Researcher: The target is a carrier domain-containing protein from Streptosporangiales.

Target sequence: MDQRTIEDLIIELVARDIRTDPESLRDRLEQTGDELPIDSLLAAEVVARLEAQCGVKLPTTAETARALRSVRDFAAIVLDLITAAARDQRVREGA

Starting nanobody, numbered sequentially: QVQLVESGGGLVQPGRSLRLSCAASGYPISILVMAWYRQAPGKQRELVASIRVNGAAKYADSVKGRFTISRDNGKNTVYLQMNSLKPEDTAVYYCNVPDDPYWGQGTQVTVSS

Predicted structure:
């Protein structure tokens, strides 16, 4: 499991919502330094879908909100959460 | 974007077993919650089982103890082992990722004597 796989998922989710193909969005991000073309409402929608699809919950902090503007920073948070959730699964299942 | 193809359905007698497969392509399932759903004629699609990235599974009450969901990330495939099948299990079975609006063709399971 690596960060690039999660970056690709974020790109696919964002591309769907802005009605462009994922390759075009990927090229744009490479040229503009990873800045996602999303406002705060679209970011919330992408976060909710990503949380459902990966089985994680992103913190509602200002640091997280700032990170969501960068596909790299967004994916880094998600990777940390997936790794942590895997480690803590026994607690969530009602051990 | 992930493409999912369901297979393994068929006509079987009550009490028998089937194993469904969900072959994913275009994207690795290793970071995804994967799930099986079913839809009987005239009913809404319902969640049957889900499996998290770490292998933890959840089941609908109606199938607990009889069905087992599993994943093989190396084959990019999810399975549903269905034991002790009942006529009430008759449905089209679909695999999907939660909150994804795109559905495949599914695979028909018919349990009848």
């Amino acid at each position: 499991m690596d960060q690039r796989t999660i970056e690709d998922l974020i790109i696919e989710l964002v591309a769907r919502d802005i009605r462009t193909d994922p390759e075009s969005l990927r090229d744009r991000l490479e040229q503009t330094g990873d800045e996602l073309p999303i406002d705060s409402l679209l970011a919330a929608e992408v976060v909710a879908r990503l949380e459902a699809q990966c089985g994680v919950k992103l913190p509602t902090t200002a640091e997280t909100a700032r990170a969501l503007r960068s596909v790299r920073d967004f994916a880094a948070i998600v990777l940390d959460l997936i790794t942590a959730a895997a480690r803590d699964q026994r607690v969530r299942e009602g051990a | 974007q992930v493409q999912l193809v369901e297979s393994g359905g068929g006509l079987v007698q009550p009490g028998r077993s089937l194993r469904l497969s969900c072959a994913a392509s275009g994207y690795p399932i290793s970071i995804l919650v994967m799930a099986w759903y079913r839809q009987a004629p005239g009913k809404q699609r319902e969640l049957v089982a889900s499996i998290r990235v770490n292998g933890a599974a959840k089941y609908a009450d109606s199938v607990k103890g009889r069905f087992t969901i599993s994943r093989d990330n190396g084959k990019n495939t999810v399975y549903l082992q269905m034991n002790s099948l009942k006529p009430e299990d008759t449905a089209v079975y679909y695999c999907n990722v939660p909150d994804d609006p795109y559905w495949g063709q599914g695979t028909q399971v018919t349990v009848s004597s």

All structures and binding outcomes here are computed, not measured.

The first variant changes the binder's aspartate 100 to glutamate and tyrosine 102 to arginine. What happens?

Modeller: Both original residues, in CDR3, meet the target's Arg16, Asp100 through a salt bridge and Tyr102 by packing. The modelled interface improves, and this becomes the baseline. Glu100 keeps the bridge, while Arg102 sits near the like charge of Arg16. Glutamate's longer reach may help, but the replacements cannot be judged separately.

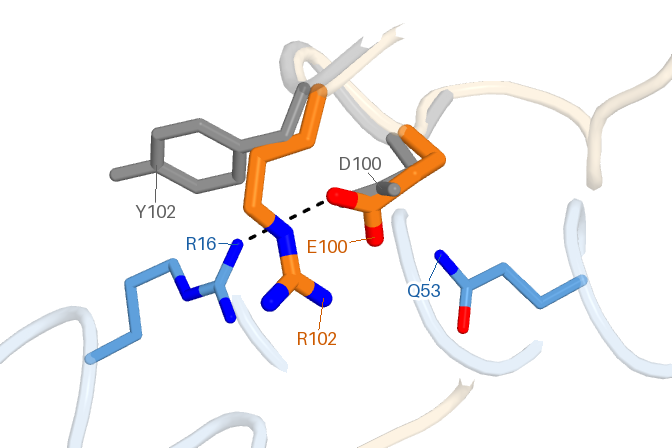
Aspartate 100 to glutamate and tyrosine 102 to arginine near target Arg16 and Gln53, with old side chains gray, new ones orange and target residues blue. Only one of the repeated predictions is pictured each time, with dashes for its possible hydrogen bonds; the text counts only contacts that most of the models share.

Researcher: What about proline 98 to alanine?

Modeller: This CDR3 proline rests on target Ala52, and its backbone hydrogen-bonds to Gln53. The replacement is predicted to be beneficial and is kept. Ala98 only grazes those residues, but the binder's Glu100 gains a hydrogen bond to Gln53. Removing the ring may let the loop settle better.

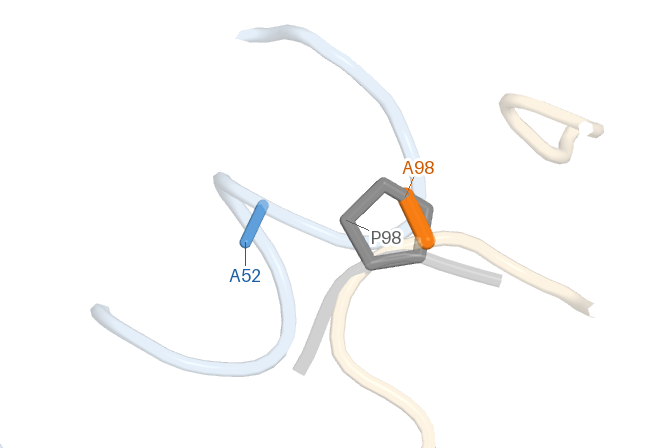
Proline 98 to alanine beside target Ala52.

Researcher: And arginine 52 to leucine with glutamate 100 to tyrosine?

Modeller: Arg52, in CDR2, hydrogen-bonds to the backbone of target Gly55, while Glu100 holds Arg16 and Gln53. The variant is a far poorer predicted binder, with no reliable placement on the target. Losing the charge that pairs with Arg16 is a plausible cause, though Leu52 may contribute.

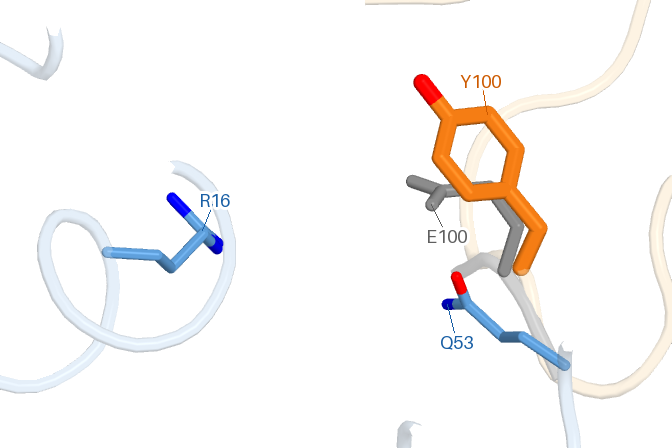
Glutamate 100 to tyrosine near target Arg16 and Gln53.

Researcher: How does aspartate 99 to tyrosine fare with glutamate 100 to arginine?

Modeller: Asp99 lies against target Ala52, next to Glu100 and its bridge to Arg16. The modelled interface deteriorates sharply, leaving the binding arrangement uncertain. Removing both acids and adding a positive charge probably suits this arginine-bearing surface badly.

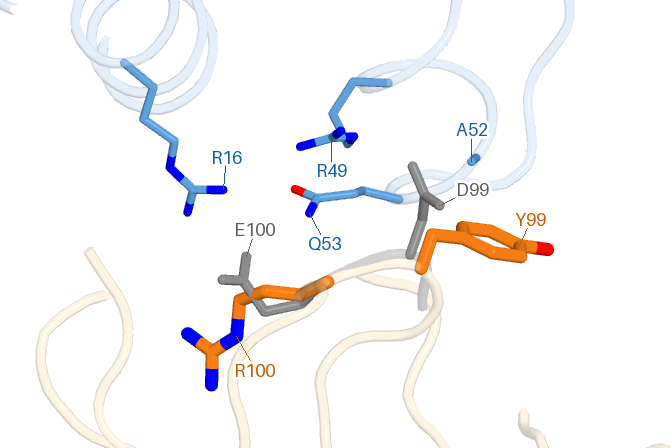
Aspartate 99 to tyrosine and glutamate 100 to arginine, overlaid on the baseline pose near target Arg16, Arg49, Ala52 and Gln53.

Researcher: Next, lysine 58 to threonine and proline 101 to glutamate?

Modeller: Lys58, in CDR2, has no consistent target contact, and Pro101, in CDR3, just brushes Arg16. This is a better predicted binder and the new baseline. Glu101 forms a salt bridge with target Arg49, and the binder's Asn54 gains a hydrogen bond to the Asp88 backbone. Thr58 stays out of contact, so the added acid is the likelier explanation, although it is not tested alone.

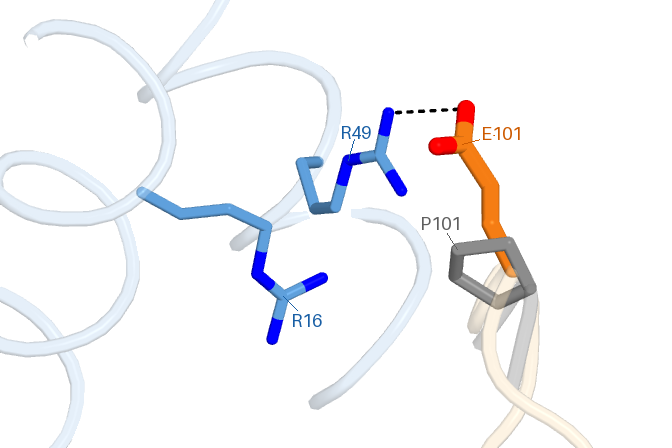
Proline 101 to glutamate near target Arg16 and Arg49.

Researcher: What follows from isoleucine 31 to leucine and arginine 102 to asparagine?

Modeller: Ile31, in CDR1, packs against target Met1 and Ile82. In the current baseline, Arg102 bridges to target Glu12 while remaining near Arg16. The pair is predicted to be strongly deleterious, and no trustworthy complex emerges. Asparagine cannot form that salt bridge, and leucine branches differently, so either could be responsible.

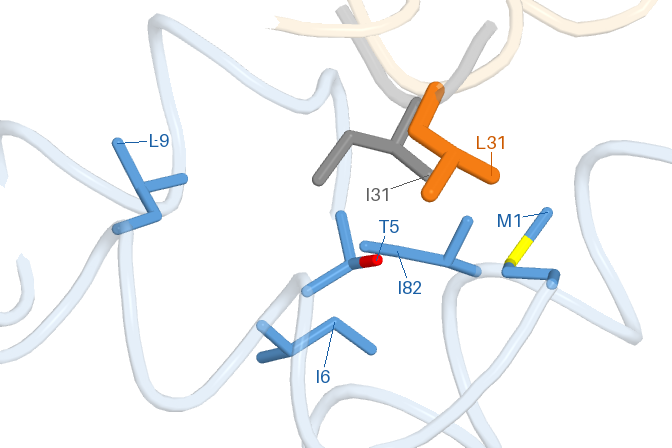
Isoleucine 31 to leucine, overlaid on the baseline pose near target Met1, Thr5, Ile6, Leu9 and Ile82.

Researcher: And alanine 98 to glycine?

Modeller: Ala98 makes only glancing contact with target Ala52 and Gln53. The modelled interface deteriorates greatly. Gly98 grazes the same residues, but the binder's Val97 leaves Gln53, Val53 leaves Ala86, and Asn54 loses its bond to Asp88, despite some new packing elsewhere. Glycine may make CDR3 too flexible, whereas alanine offers some restraint without proline's rigidity.

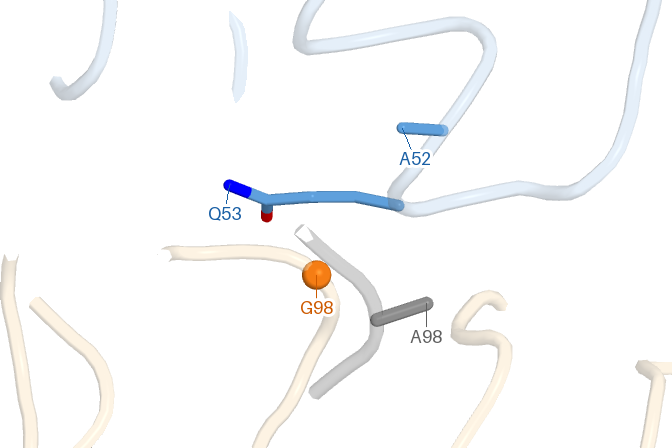
Alanine 98 to glycine beside target Ala52 and Gln53.

Researcher: What about proline 28 to aspartate with valine 33 to isoleucine?

Modeller: Both are in CDR1. Pro28 rests on target Thr5, while Val33 packs on Gln53 and Cys54 and shares a backbone hydrogen bond with Gln53. The result is a poorer predicted binder. Asp28 hydrogen-bonds to Thr5, and Ile33 keeps the backbone bond while packing on Cys54 and Gly55. However, the binder's Tyr27 loses its hold on Thr5, which may outweigh the gains.

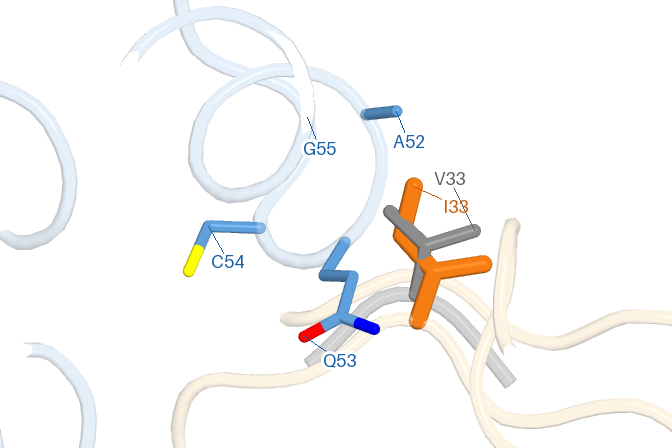
Valine 33 to isoleucine near target Ala52, Gln53, Cys54 and Gly55.

Researcher: How about isoleucine 31 to serine and arginine 102 to isoleucine?

Modeller: These residues supply the packing on target Met1 and Ile82 and the bridge to Glu12. Predicted binding is far poorer, with no dependable pose. Serine offers little to a hydrophobic patch and isoleucine has no charge, so both losses may matter.

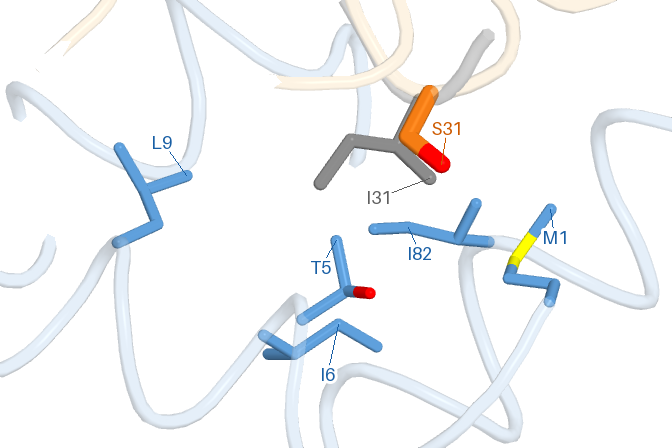
Isoleucine 31 to serine, overlaid on the baseline pose near target Met1, Thr5, Ile6, Leu9 and Ile82.

Researcher: And arginine 52 to glycine with aspartate 99 to glutamate?

Modeller: In this baseline, the binder's Arg52 has no persistent contact, while Asp99 bridges to target Arg49 and packs on Ala52. The modelled interface deteriorates markedly. Glu99 keeps the packing but loses the bridge, and the binder's Val53 and Asn54 come away from Ala86. Gly52 makes no steady contact but may loosen CDR2, and the longer acid may fit less well.

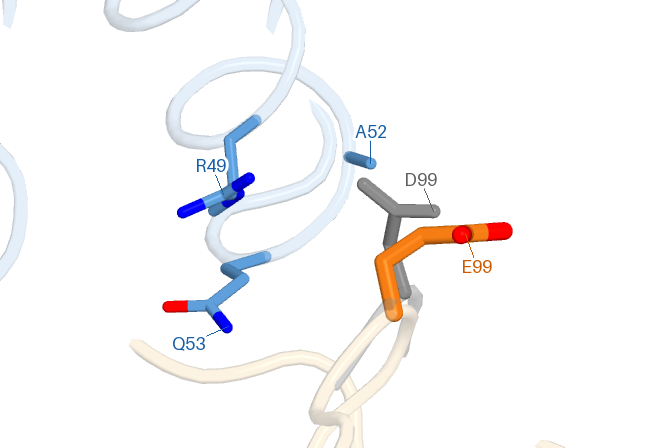
Aspartate 99 to glutamate near target Arg49, Ala52 and Gln53.

Researcher: What does proline 28 to aspartate do alone?

Modeller: Pro28 packs on target Thr5. Replacing it is predicted to be deleterious. Asp28 still touches Thr5, but the binder's Tyr27 again loses its packing and hydrogen bond there, and Glu100 loses its bond to Gln53. Proline probably shapes CDR1 so that Tyr27 sits well.

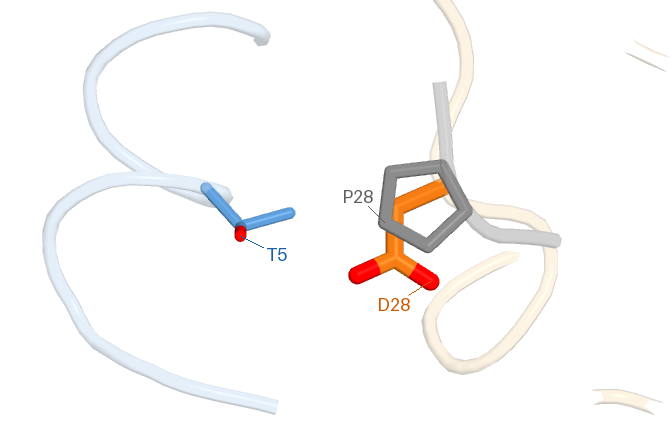
Proline 28 to aspartate beside target Thr5.

Researcher: And leucine 32 to tryptophan?

Modeller: Leu32, in CDR1, lies against target Gln53. The variant is a much poorer predicted binder and finds no convincing position on the target. The large indole ring probably lacks room here.

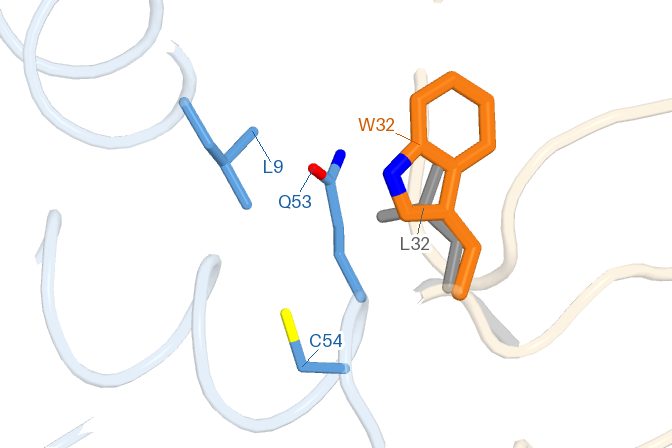
Leucine 32 to tryptophan, overlaid on the baseline pose near target Leu9, Gln53 and Cys54.

Researcher: What happens with aspartate 99 to arginine and glutamate 100 to glutamine?

Modeller: These acids pair with target Arg49 and Arg16, respectively. The replacements are predicted to be severely deleterious. Arg99 packs on Arg49 and Ala52, and Gln100 only skims Gln53. Both salt bridges disappear, as does the one from the binder's Glu101 to Arg49, suggesting that the loop's overall negative charge matters.

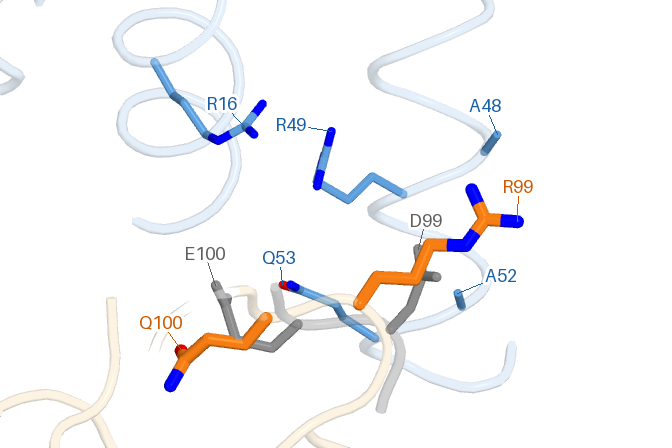
Aspartate 99 to arginine and glutamate 100 to glutamine near target Arg16, Arg49, Ala52 and Gln53.

Researcher: How does isoleucine 29 to valine fare?

Modeller: Ile29, in CDR1, has no lasting target contact. The change is predicted to be neutral, so the baseline stays. Val29 also stays clear. The binder's Tyr27 trades its backbone partner Thr5 for Asp8 and Leu9, and Leu32 leaves Gln53, shifts that may roughly cancel.

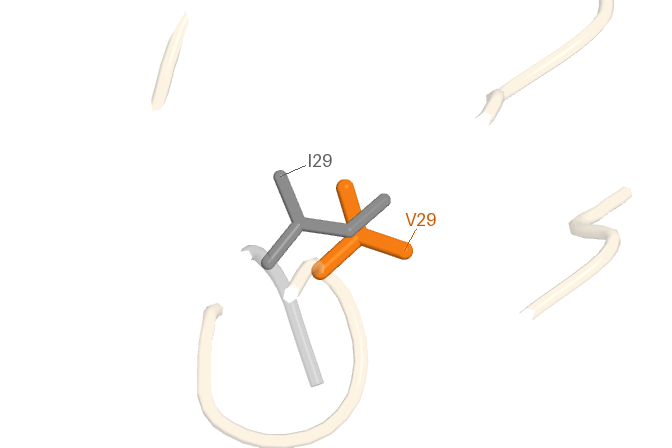
Isoleucine 29 to valine, with no target residue near enough to draw.

Researcher: And alanine 56 to valine with aspartate 99 to asparagine?

Modeller: Ala56, in CDR2, makes no regular contact, while Asp99 meets target Arg49 and Ala52. The modelled interface scarcely changes in quality, and neither replacement is kept. Asn99 retains the packing without the salt bridge, Val56 reaches target Gln89, and the binder's Asn54 loses its bond to Asp88. Either the new packing compensates, or the charge at 99 is dispensable while Glu101 pairs with Arg49.

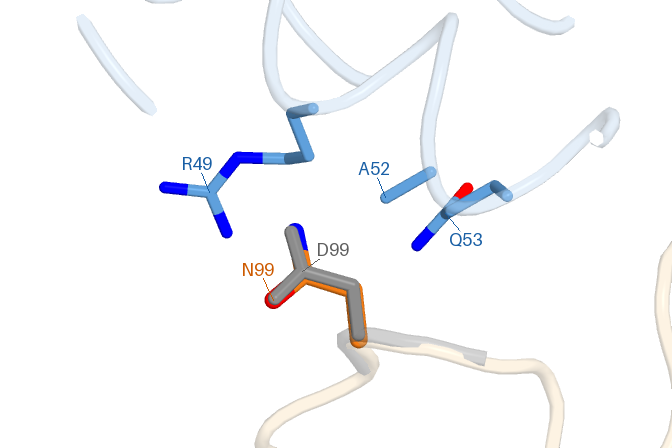
Aspartate 99 to asparagine near target Arg49, Ala52 and Gln53.

Researcher: What about isoleucine 31 to valine and arginine 102 to tyrosine?

Modeller: Ile31 contacts target Met1 and Ile82, and Arg102 pairs with Glu12. The modelled interface deteriorates. Val31 packs on Met1, Thr5 and Ile6, while Tyr102 finds no stable partner. The lost bridge may explain this, but positions 31 and 102 again change together.

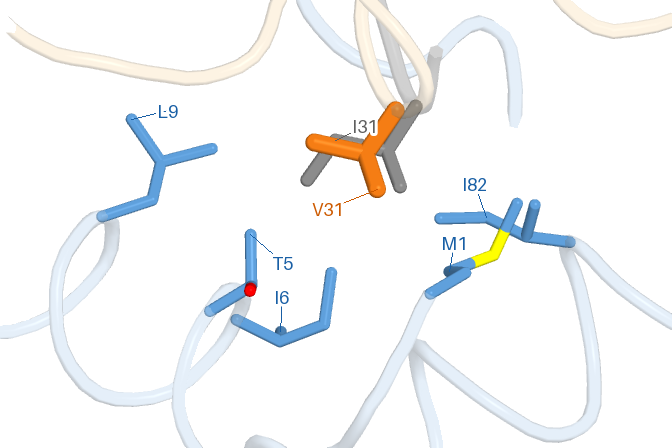
Isoleucine 31 to valine near target Met1, Thr5, Ile6, Leu9 and Ile82.

Researcher: Which design is best overall?

Modeller: The baseline carrying Thr58, Ala98, Glu100, Glu101 and Arg102. It is a far better predicted binder than the start, with a confidently modelled interface.

Final sequence: QVQLVESGGGLVQPGRSLRLSCAASGYPISILVMAWYRQAPGKQRELVASIRVNGAATYADSVKGRFTISRDNGKNTVYLQMNSLKPEDTAVYYCNVADEERWGQGTQVTVSS

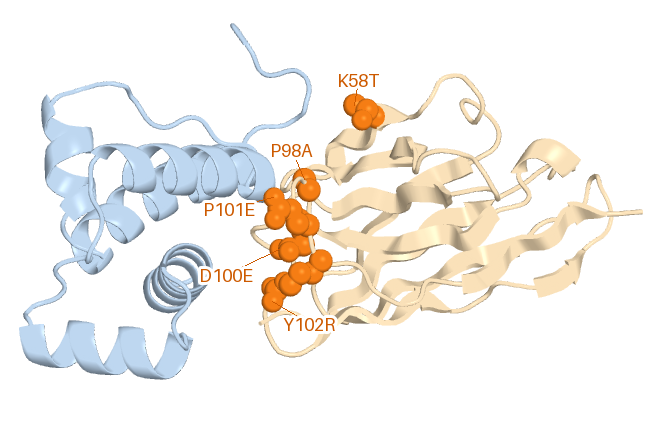
The final complex, with the target pale blue, the binder pale orange and side chains that differ from the start as orange spheres.

Researcher: What does this target want from a binder?

Modeller: The predictions favor a CDR3 with complementary charges: Glu100 facing target Arg16, Glu101 and the more negotiable Asp99 facing Arg49, and Arg102 facing Glu12. At binder position 98, alanine does better than proline or glycine.

In CDR1, they favor Tyr27 and Pro28 against the target helix bearing Thr5 and Leu9, hydrophobic Ile31 against Met1 and Ile82, and modestly sized Leu32 and Val33 at Gln53. In CDR2, Val53 and Asn54 pack on target Ala86, with Asn54 also bonding to the Asp88 backbone.

They disfavor tryptophan at binder position 32, aspartate at 28 and glycine at 98. Paired replacements also argue against positive charge at 99 or 100, removing the acid at 100, and changing Ile31 and Arg102 together.